An antibody Fv against a cyanovirin-N domain-containing protein

The target was a cyanovirin-N domain-containing protein from leotiomyceta, or possibly one domain of it: MQFSTLAFMPVAALLASTAYGAECYSQGHDTNCLNRDGAYSFRQSYCGGNEWQSNGIRYYTGSNGFRGSIDGENLPSQQSCWDSTQNIIDQCIGHKNGGFYTGGGWNVNFNFCT

The starting Fv, numbered sequentially along each chain, was: VH: DVQLKQSGPGLVQPSQSLSITCTVSGFSLTDYGIHWVRQSPGKGLEWLGVILPYGREYYNAAFISRLTISKDNSKSQVFFKMNSLQANDTGIYYCGREVRPLTIDYWGQGTSVTVSS VL: DIQMTQTTSSLSASLGDRVTISCRASQDISKYLNWYQQKPDGTVKLLIYYASTLQSGVPSRFSGSGSGTDYSLTISNLEQEDIATYFCQQGYSLPVTFGGGTKLEIK

Modelled complex:
Amino acid sequence: MQFSTLAFMPVAALLASTAYGAECYSQGHDTNCLNRDGAYSFRQSYCGGNEWQSNGIRYYTGSNGFRGSIDGENLPSQQSCWDSTQNIIDQCIGHKNGGFYTGGGWNVNFNFCT
Amino acid sequence: DVQLKQSGPGLVQPSQSLSITCTVSGFSLTDYGIHWVRQSPGKGLEWLGVILPYGREYYNAAFISRLTISKDNSKSQVFFKMNSLQANDTGIYYCGREVRPLTIDYWGQGTSVTVSS
Amino acid sequence: DIQMTQTTSSLSASLGDRVTISCRASQDISKYLNWYQQKPDGTVKLLIYYASTLQSGVPSRFSGSGSGTDYSLTISNLEQEDIATYFCQQGYSLPVTFGGGTKLEIK
């Protein structure tokens, strides 16, 4: 009998050991969320400014009055910020409440809803 | 119906640890963050930390060396553990649900904590 | 950290009165200002979020206003049940911070 080699993975270890790329959160489509324009405006503020350069959750209120968050950790470059947030928007906006992108030793959580 | 129920009152001796369990119902911990706030005599409400739906934790810098917030999503429970309590940690400790960024709509009933001198 | 100041620590008024409780932030918080009510038994509820939006189930005699650094909570037609302590809280950035509270008593 063989044990599963991945029987336990803590949340932080999962981010470091899982496959790279974007994935949406499991919960869907709340009504109190950033719309697409709000998500792109947030992305522009976060990745186009200095916020991506330090760890920590950031908030942004879209023109529809709802606020989302980006929680980035150890982003290696501004380009990785643009690419990861774009992938999350492409896969998840309008369908799920947000998503995350896993890179090598870094990650981004982009929540369109609270 | 949304409810946050906290473990009962705590009497803690100096230098001991405080543990509070916040059990939630009417919503999932994978959808909502849970904040912890205390009220001490003379200080009003003081934010202690938050655990977000995806498990990331943020702490008030004054408490980060001795406070751990964790959760079990399947049991709908959030755990608060603070070490090395002193008399000035006496107060009422609340858990609360984040309905919007940095906004708490439903609060637990509070846990009264007395640290005897 | 953003400091929140409620300069009036206690306030006494008569039933039916209109009262205003003030709150000031140490920097512009862009209307990310919440108001909470703490009853004498310790129960806390959200009254107003985003400076002026009334939480569901809260009586319309409560209202909020303000922008930038200056905010206020107004209670019209005071009722006995409004005996409580009122806290403002900025939700602009971590760490979350609260005002010192304003205790409302009815004569």
């Amino acid at each position: 009998m063989q044990f599963s080699t991945l029987a336990f993975m803590p949340v932080a270890a999962l981010l470091a050991s899982t496959a790279y790329g974007a994935e949406c959160y499991s919960q869907g489509h709340d009504t109190n969320c950033l719309n697409r324009d709000g998500a792109y405006s947030f992305r522009q503020s976060y990745c186009g400014g200095n916020e991506w350069q330090s760890n920590g959750i950031r908030y942004y209120t879209g023109s529809n009055g709802f606020r989302g968050s980006i929680d980035g950790e150890n982003l290696p470059s501004q380009q990785s910020c643009w690419d990861s947030t774009q992938n999350i928007i492409d896969q998840c906006i309008g369908h799920k409440n947000g998503g995350f992108y896993t890179g090598g030793g870094w990650n981004v959580n982009f929540n369109f809803c609270t | 119906d949304v409810q946050l129920k906290q473990s009962g009152p705590g009497l803690v001796q100096p230098s001991q640890s405080l543990s509070i369990t916040c059990t939630v119902s009417g919503f999932s911990l994978t959808d909502y963050g849970i904040h912890w706030v205390r009220q001490s005599p003379g200080k009003g409400l003081e934010w202690l930390g938050v655990i977000l739906p995806y498990g990331r934790e943020y702490y008030n810098a004054a408490f980060i060396s001795r406070l751990t917030i964790s959760k079990d999503n399947s049991k709908s429970q959030v755990f608060f553990k603070m070490n090395s309590l002193q008399a000035n940690d006496t107060g009422i400790y609340y858990c609360g649900r984040e309905v919007r960024p940095l906004t708490i709509d439903y609060w637990g009933q509070g846990t009264s904590v007395t640290v005897s001198s | 950290d953003i400091q929140m100041t409620q300069t009036t620590s206690s306030l006494s008024a008569s039933l039916g009165d209109r009262v205003t409780i003030s709150c000031r932030a140490s920097q512009d918080i862009s209307k990310y200002l919440n108001w909470y009510q703490q009853k004498p038994d310790g129960t806390v509820k959200l009254l107003i979020y985003y400076a002026s939006t009334l939480q569901s189930g809260v009586p319309s005699r409560f209202s909020g206003s303000g922008s930038g650094t200056d905010y206020s909570l107004t209670i019209s037609n005071l009722e006995q049940e409004d005996i409580a302590t009122y806290f403002c809280q900025q939700g602009y950035s971590l760490p979350v911070t609260f005002g010192g509270g304003t205790k409302l008593e009815i004569k």

Every structure and binding outcome here came from prediction, and none was measured.

Candidate 1. Under heavy Asp31→Thr/Tyr58→Arg, predicted affinity fell far below that of the starting design, our first reference. Heavy Asp31 had rested against target Gln27, while heavy Tyr58 had covered target Gly56 and Ile57 and hydrogen-bonded to Asp71 and the Ile57 backbone. The candidate could not be placed reliably, so the cost of losing those contacts was only an inference.

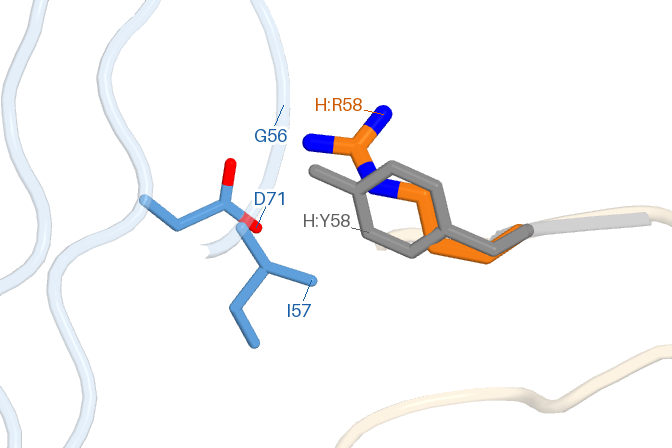
Heavy Tyr58→Arg overlaid on the earlier pose near target Gly56, Ile57 and Asp71, with the old side chain gray, the new one orange and target residues blue. Here and below, any dashes link polar atoms that lie close in one sampled model; only those that persist from model to model count as bonds in the text.

Candidate 2. Against the reference, heavy Leu52→Glu with light Tyr92→Trp lost heavily on predicted affinity. Heavy Leu52 had grazed target Ile57 and Asp71, and light Tyr92 had grazed target Arg67. No dependable pose emerged, but a new carboxylate beside target Asp71 may have been repelled.

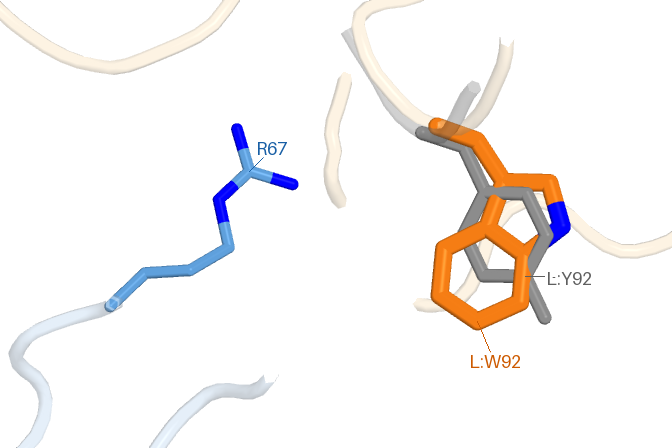
Light Tyr92→Trp overlaid on the earlier pose near target Arg67.

Candidate 3. With heavy Tyr58→Arg and light Gly91→Phe/Tyr92→Arg, modelled binding greatly underperformed the reference. The backbone of light Gly91 had hydrogen-bonded to target Arg67. Added bulk and positive charge near that arginine could have compounded the removal of heavy Tyr58, although the pose was too uncertain to tell.

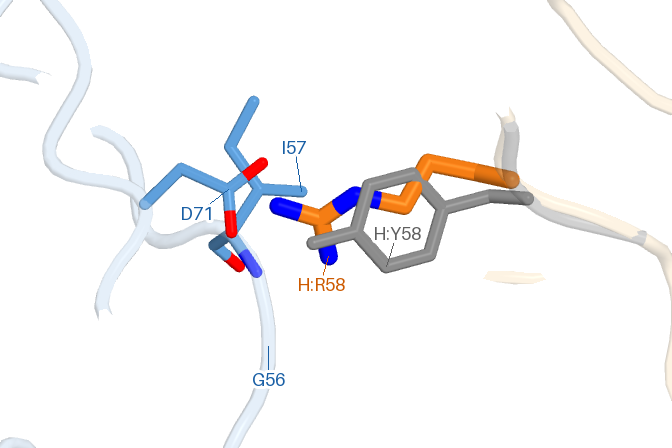
Heavy Tyr58→Arg overlaid on the earlier pose near target Gly56, Ile57 and Asp71.

Candidate 4. In comparison to the reference, the binder carrying heavy Tyr58→Lys/Glu98→Lys showed a large loss of predicted affinity. Heavy Glu98 had made no lasting target contact, but reversing its charge might have disturbed CDR-H3. Lysine also lacked the flat ring that heavy Tyr58 had laid on target Ile57. No trustworthy complex was available to check either idea.

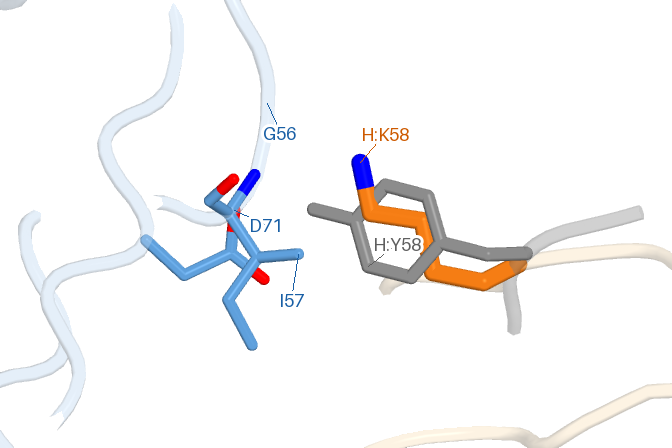
Heavy Tyr58→Lys with target Gly56, Ile57 and Asp71.

Candidate 5. Under heavy Arg56→Tyr/Val99→Asn and light Gly91→Trp, computed affinity dropped sharply. Heavy Arg56 had formed salt bridges with target Asp71 and Glu73, whereas heavy Val99 had only brushed target Thr114. The new pose was unresolved, leaving both the missing charge and crowding at light 91 as plausible causes.

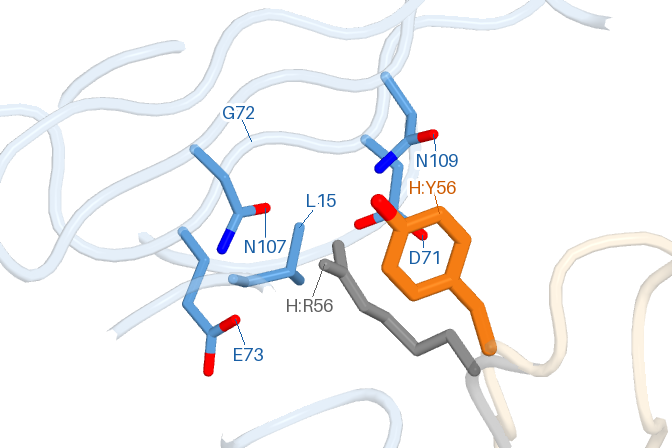
Heavy Arg56→Tyr overlaid on the earlier pose, with target residues including Asp71 and Glu73.

Candidate 6. Against the reference, heavy Tyr58→Val/Pro101→Leu roughly tied on predicted affinity. Heavy Val58 kept only a faint touch on target Ile57. Heavy 101 traded packing against target Tyr59, Arg67 and Thr114 for a backbone-to-backbone hydrogen bond with Thr114, and heavy Arg100 gained contact with target Cys113. The tyrosine was therefore replaceable here, perhaps because the new contacts compensated. The reference stayed unchanged.

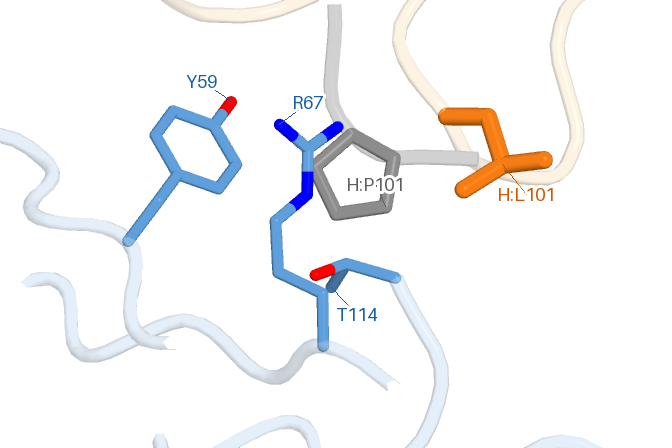
Heavy Pro101→Leu with target Tyr59, Arg67 and Thr114.

Candidate 7. The heavy Tyr54→Phe/Tyr58→His candidate trailed the reference by a wide margin in modelled binding. Heavy Tyr54 had lain against target Asp71 and Asn109, and both tyrosines had hydrogen-bonded to Asp71. Phenylalanine lacks the hydroxyl and histidine is shorter, so both bonds may have gone, though no reliable structure showed it.

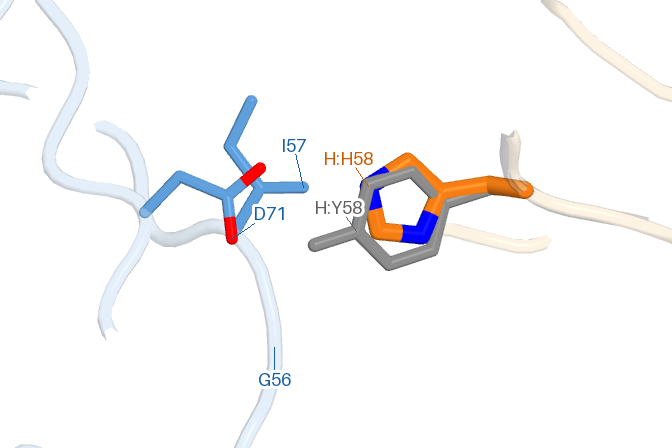
Heavy Tyr58→His overlaid on the earlier pose near target Gly56, Ile57 and Asp71.

Candidate 8. Compared with the reference, the binder carrying heavy Val99→Ile/Pro101→Ile and light Pro95→Leu showed essentially no change in predicted affinity. Heavy Ile101 kept proline's partners and added target Gly68, heavy 99 lost its marginal touch on target Thr114, and light 95 still had no steady contact. These substitutions were not carried forward.

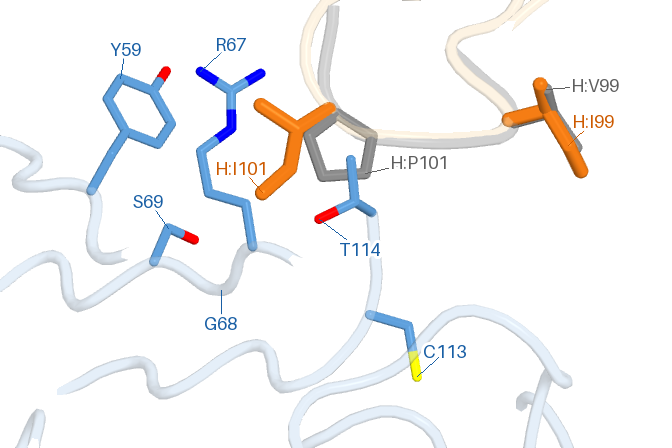
Heavy Val99→Ile/Pro101→Ile near target Tyr59, Arg67, Gly68 and Thr114, with the old binder overlaid on the new pose.

Candidate 9. Under heavy Tyr58→Met and light Tyr32→Glu, expected affinity moved steeply downward. Light Tyr32 had hydrogen-bonded to target Thr61 and leaned on Thr61 and Arg67. Removing a contacting ring from each chain may have cost too much, and no convincing pose was found.

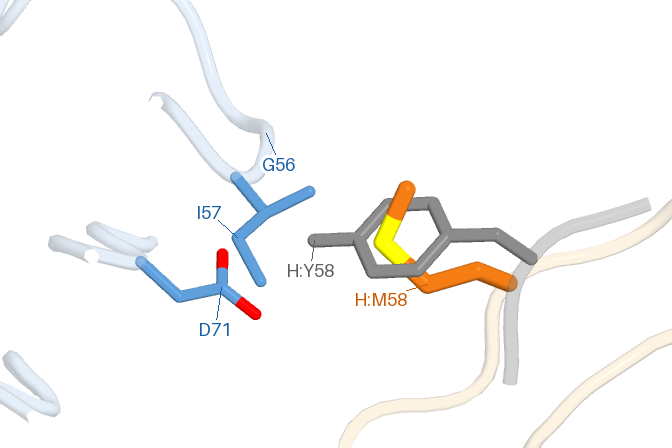
Heavy Tyr58→Met with target Gly56, Ile57 and Asp71.

Candidate 10. Against the reference, heavy Asp31→Lys/Tyr32→Ser won on predicted affinity. Heavy Lys31 lay against target Gln27 just as aspartate had, and heavy 32 had no steady contact before or after, so the contacts did not explain the gain. A positive charge may have better suited nearby target Asp30. This candidate became the reference.

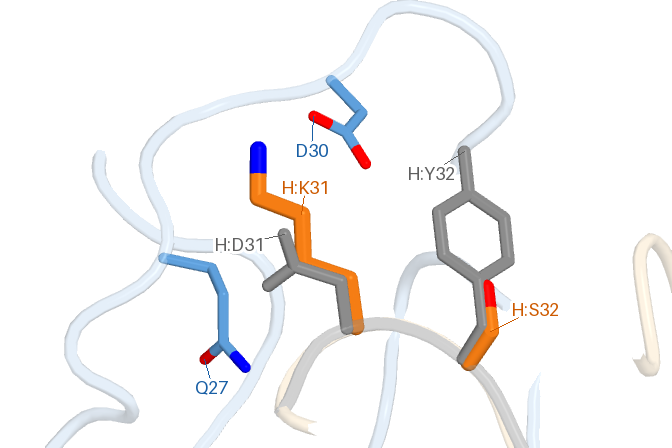
Heavy Asp31→Lys/Tyr32→Ser with target Gln27 and Asp30.

Candidate 11. With heavy Arg100→Thr and light Leu94→Phe, modelled binding fell far short of the new reference. Heavy Arg100 had only skimmed target Asn32, Phe66 and Thr114, as light Leu94 had target Ile57. Such slight contacts offered little explanation, and the candidate's placement was uncertain.

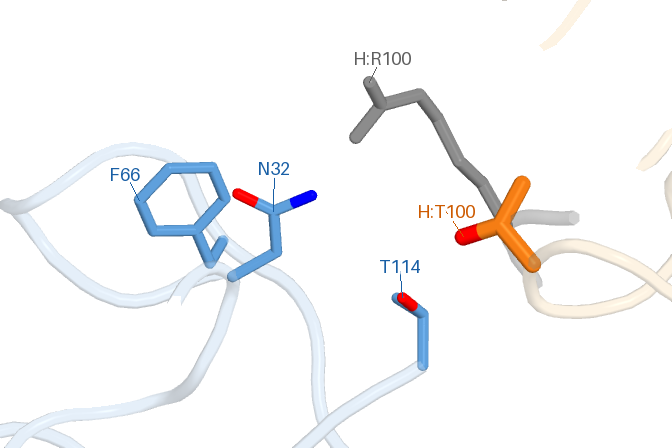
Heavy Arg100→Thr with target Asn32, Phe66 and Thr114.

Candidate 12. Relative to the reference, the binder carrying heavy Lys31→His/Leu102→Val showed a large loss of computed affinity. Heavy Lys31 had contacted target Gln27, and heavy Leu102 had pressed against target Tyr59. Histidine is mostly neutral and valine has less reach than leucine, so either could have mattered, but no dependable pose emerged.

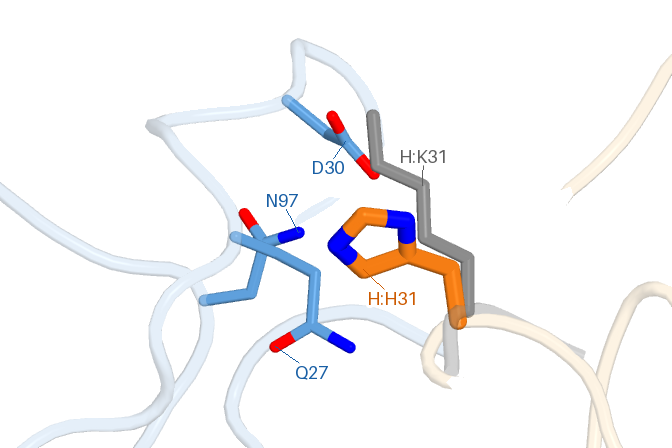
Heavy Lys31→His overlaid on the earlier pose near target Gln27, Asp30 and Asn97.

Candidate 13. Under heavy Tyr54→Asn and light Leu94→Asn, predicted affinity sank far below the reference. Asparagine was probably too small to span target Asp71 and Asn109 as heavy Tyr54 had, and light 94 lost its hydrophobic character near target Ile57. The complex could not be modelled with confidence.

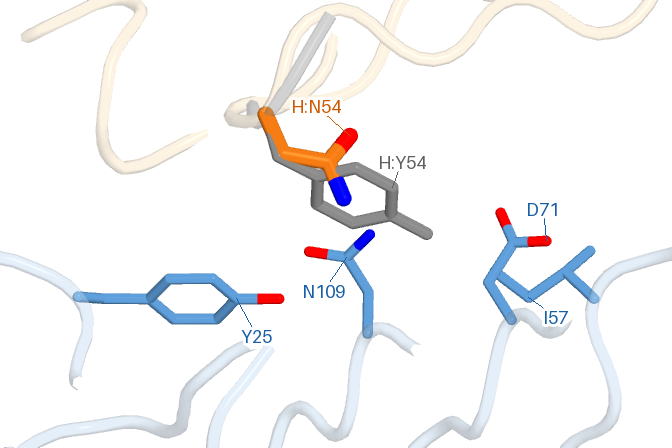
Heavy Tyr54→Asn overlaid on the earlier pose near target Tyr25, Ile57, Asp71 and Asn109.

Candidate 14. Against the reference, heavy Pro101→Phe/Thr103→Val/Ile104→Met won by a wide margin on predicted affinity. Heavy Phe101 kept target Tyr59 and Thr114 but gave up proline's packing and backbone hydrogen bond with Arg67, while heavy 103 and 104 still made no steady contact. The pose shifted. Heavy Lys31 left target Gln27 for a salt bridge with Glu23, and heavy Pro53 and Tyr54 settled against target Phe100, with the tyrosine releasing target Asp71. The new charge pair and hydrophobic packing plausibly outweighed the losses, though no single substitution could be credited. All three entered the reference.

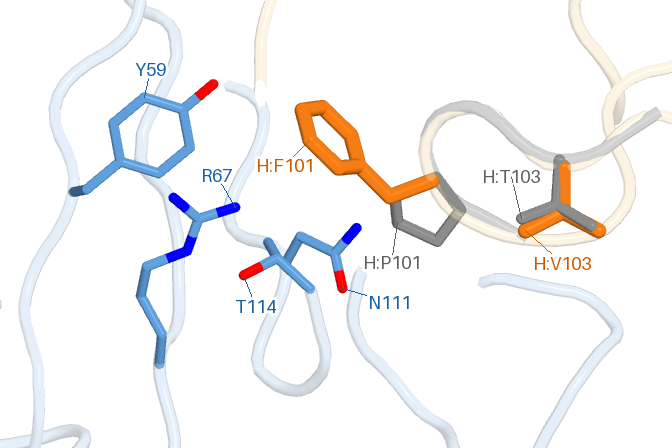
Heavy Pro101→Phe/Thr103→Val near target Tyr59, Arg67, Asn111 and Thr114, with the old binder overlaid on the new pose.

Candidate 15. With heavy Tyr54→Arg/Tyr58→Ser and light Tyr50→Ser, modelled binding greatly underperformed the reference. Heavy Tyr54 had engaged target Phe100, Asn107 and Asn109, heavy Tyr58 had held target Ile57 and Asp71, and light Tyr50 had met target Asn32. Taking away three rings probably stripped out much of the packing, and no reliable pose remained.

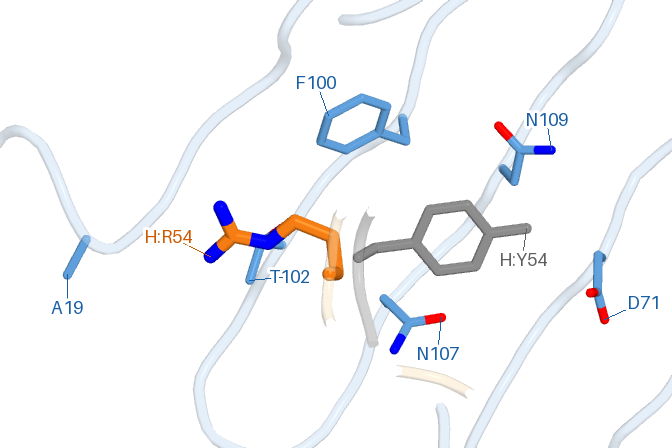
Heavy Tyr54→Arg overlaid on the earlier pose near target Asp71, Phe100, Asn107 and Asn109.

Candidate 16. In comparison to the reference, the binder carrying heavy Thr30→Ser/Leu52→Phe showed a gain in predicted affinity. Before and after, heavy 30 merely grazed target Glu23 and Phe100, and heavy 52 grazed target Asp71. Heavy Tyr54, however, recovered its packing and hydrogen bond with target Asp71 and added a bond from its own backbone to target Asn107. The benefit thus seemed indirect, perhaps through the seating of CDR-H2. Both substitutions joined the reference.

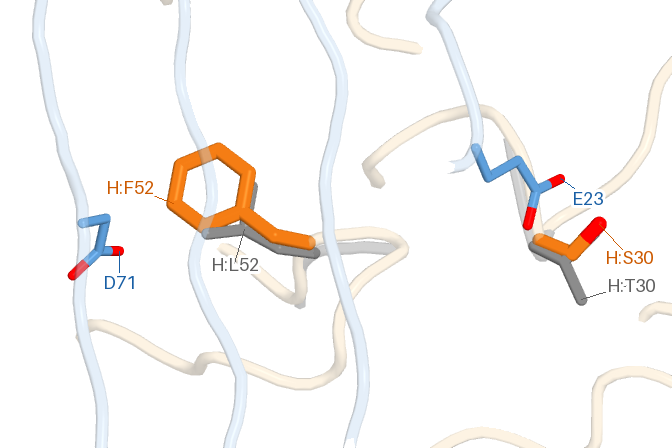
Heavy Thr30→Ser/Leu52→Phe with target Glu23 and Asp71.

Candidate 17. Under heavy Phe52→His/Phe101→Gly, computed affinity dropped steeply. Heavy Phe52 had hardly reached target Asp71, but heavy Phe101 had nestled against target Ile57, Tyr59 and Thr114. Glycine presumably emptied that space and loosened the loop, although the pose was too doubtful to confirm it.

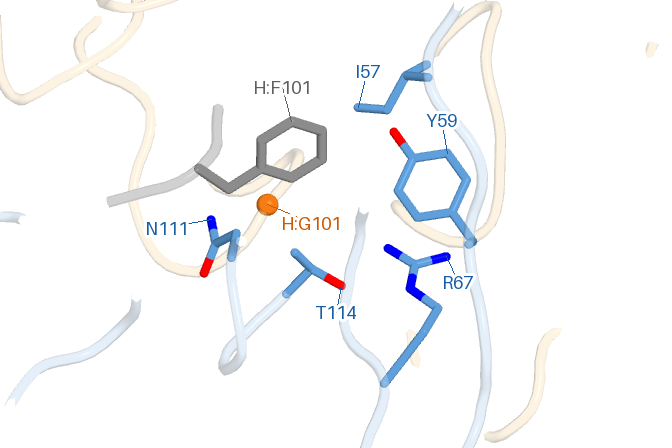
Heavy Phe101→Gly with target Ile57, Tyr59, Arg67, Asn111 and Thr114.

Candidate 18. Against the reference, heavy Tyr58→Met/Phe101→Trp lost heavily on predicted affinity. Heavy Met58 still touched target Ile57 but made neither of tyrosine's hydrogen bonds, and heavy Trp101 kept target Ile57 and Thr114 while losing Tyr59. Heavy Tyr54 also let go of target Asp71, and heavy Lys31 lost a hydrogen bond to the target Cys24 backbone. The missing hydroxyl, the larger ring or both may have unsettled the wider interface.

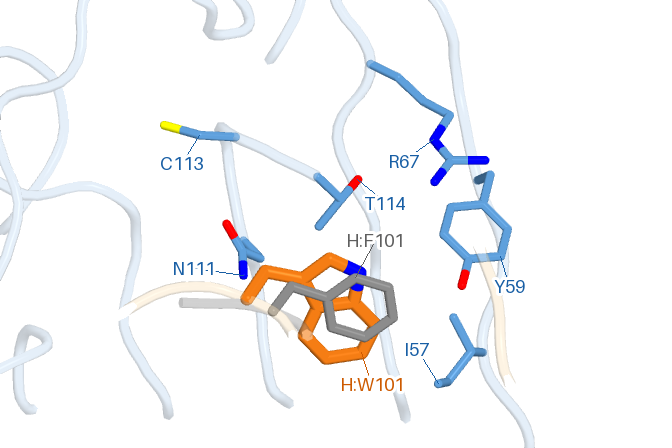
Heavy Phe101→Trp with target residues including Ile57, Tyr59 and Thr114.

The best design overall was candidate 16, which carried heavy Thr30→Ser/Asp31→Lys/Tyr32→Ser/Leu52→Phe/Pro101→Phe/Thr103→Val/Ile104→Met and an unchanged light chain. Its interface was modelled with confidence, and its predicted binding was far better than that of the starting design.

Its sequence was: VH: DVQLKQSGPGLVQPSQSLSITCTVSGFSLSKSGIHWVRQSPGKGLEWLGVIFPYGREYYNAAFISRLTISKDNSKSQVFFKMNSLQANDTGIYYCGREVRFLVMDYWGQGTSVTVSS VL: DIQMTQTTSSLSASLGDRVTISCRASQDISKYLNWYQQKPDGTVKLLIYYASTLQSGVPSRFSGSGSGTDYSLTISNLEQEDIATYFCQQGYSLPVTFGGGTKLEIK

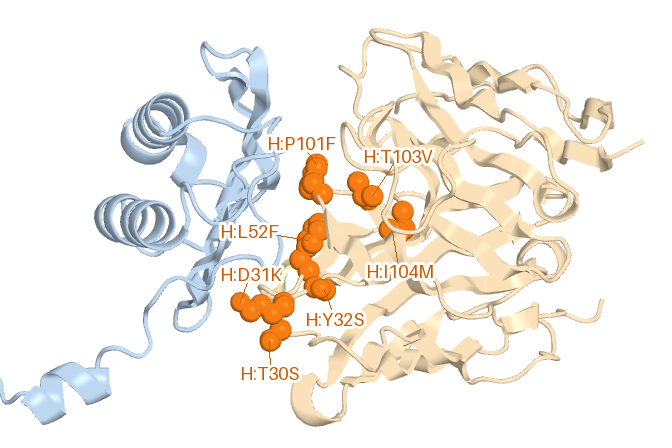
The whole final complex, with the target pale blue, the binder pale orange and side chains that differ from the start as orange spheres.

What, then, did this target want? The predictions favored hydrogen-bond donors and positive charge around target Asp71, supplied by heavy Tyr54, Arg56 and Tyr58. The two rings also provided packing, heavy Tyr58 against target Ile57, and heavy Tyr54, alongside Pro53, against target Phe100. Basic side chains met other acids too, with heavy Lys31 pairing with target Glu23 and heavy Arg100 with target Asp30.

At heavy 101, the predictions favored a hydrophobic side chain facing target Ile57, Tyr59 and Thr114. Phenylalanine sat there in the best design, while leucine and isoleucine had been tolerated earlier. On the light chain, the favored design kept Tyr32, Tyr50 and Tyr92 against target Thr114, Asn32 and Arg67, respectively.

The predictions disfavored candidates with an acid at heavy 52, a bulky ring at light 91, glycine or tryptophan at heavy 101, or a replacement for heavy Tyr54 or Arg56. Replacing heavy Tyr58 was tolerated only as valine together with heavy Leu101. Because every candidate combined substitutions, these preferences remained inferences about single positions. Overall, the predictions favored keeping the contacting tyrosines, matching the target's acids with basic residues, and adjusting the neighboring loop positions that may help to seat them.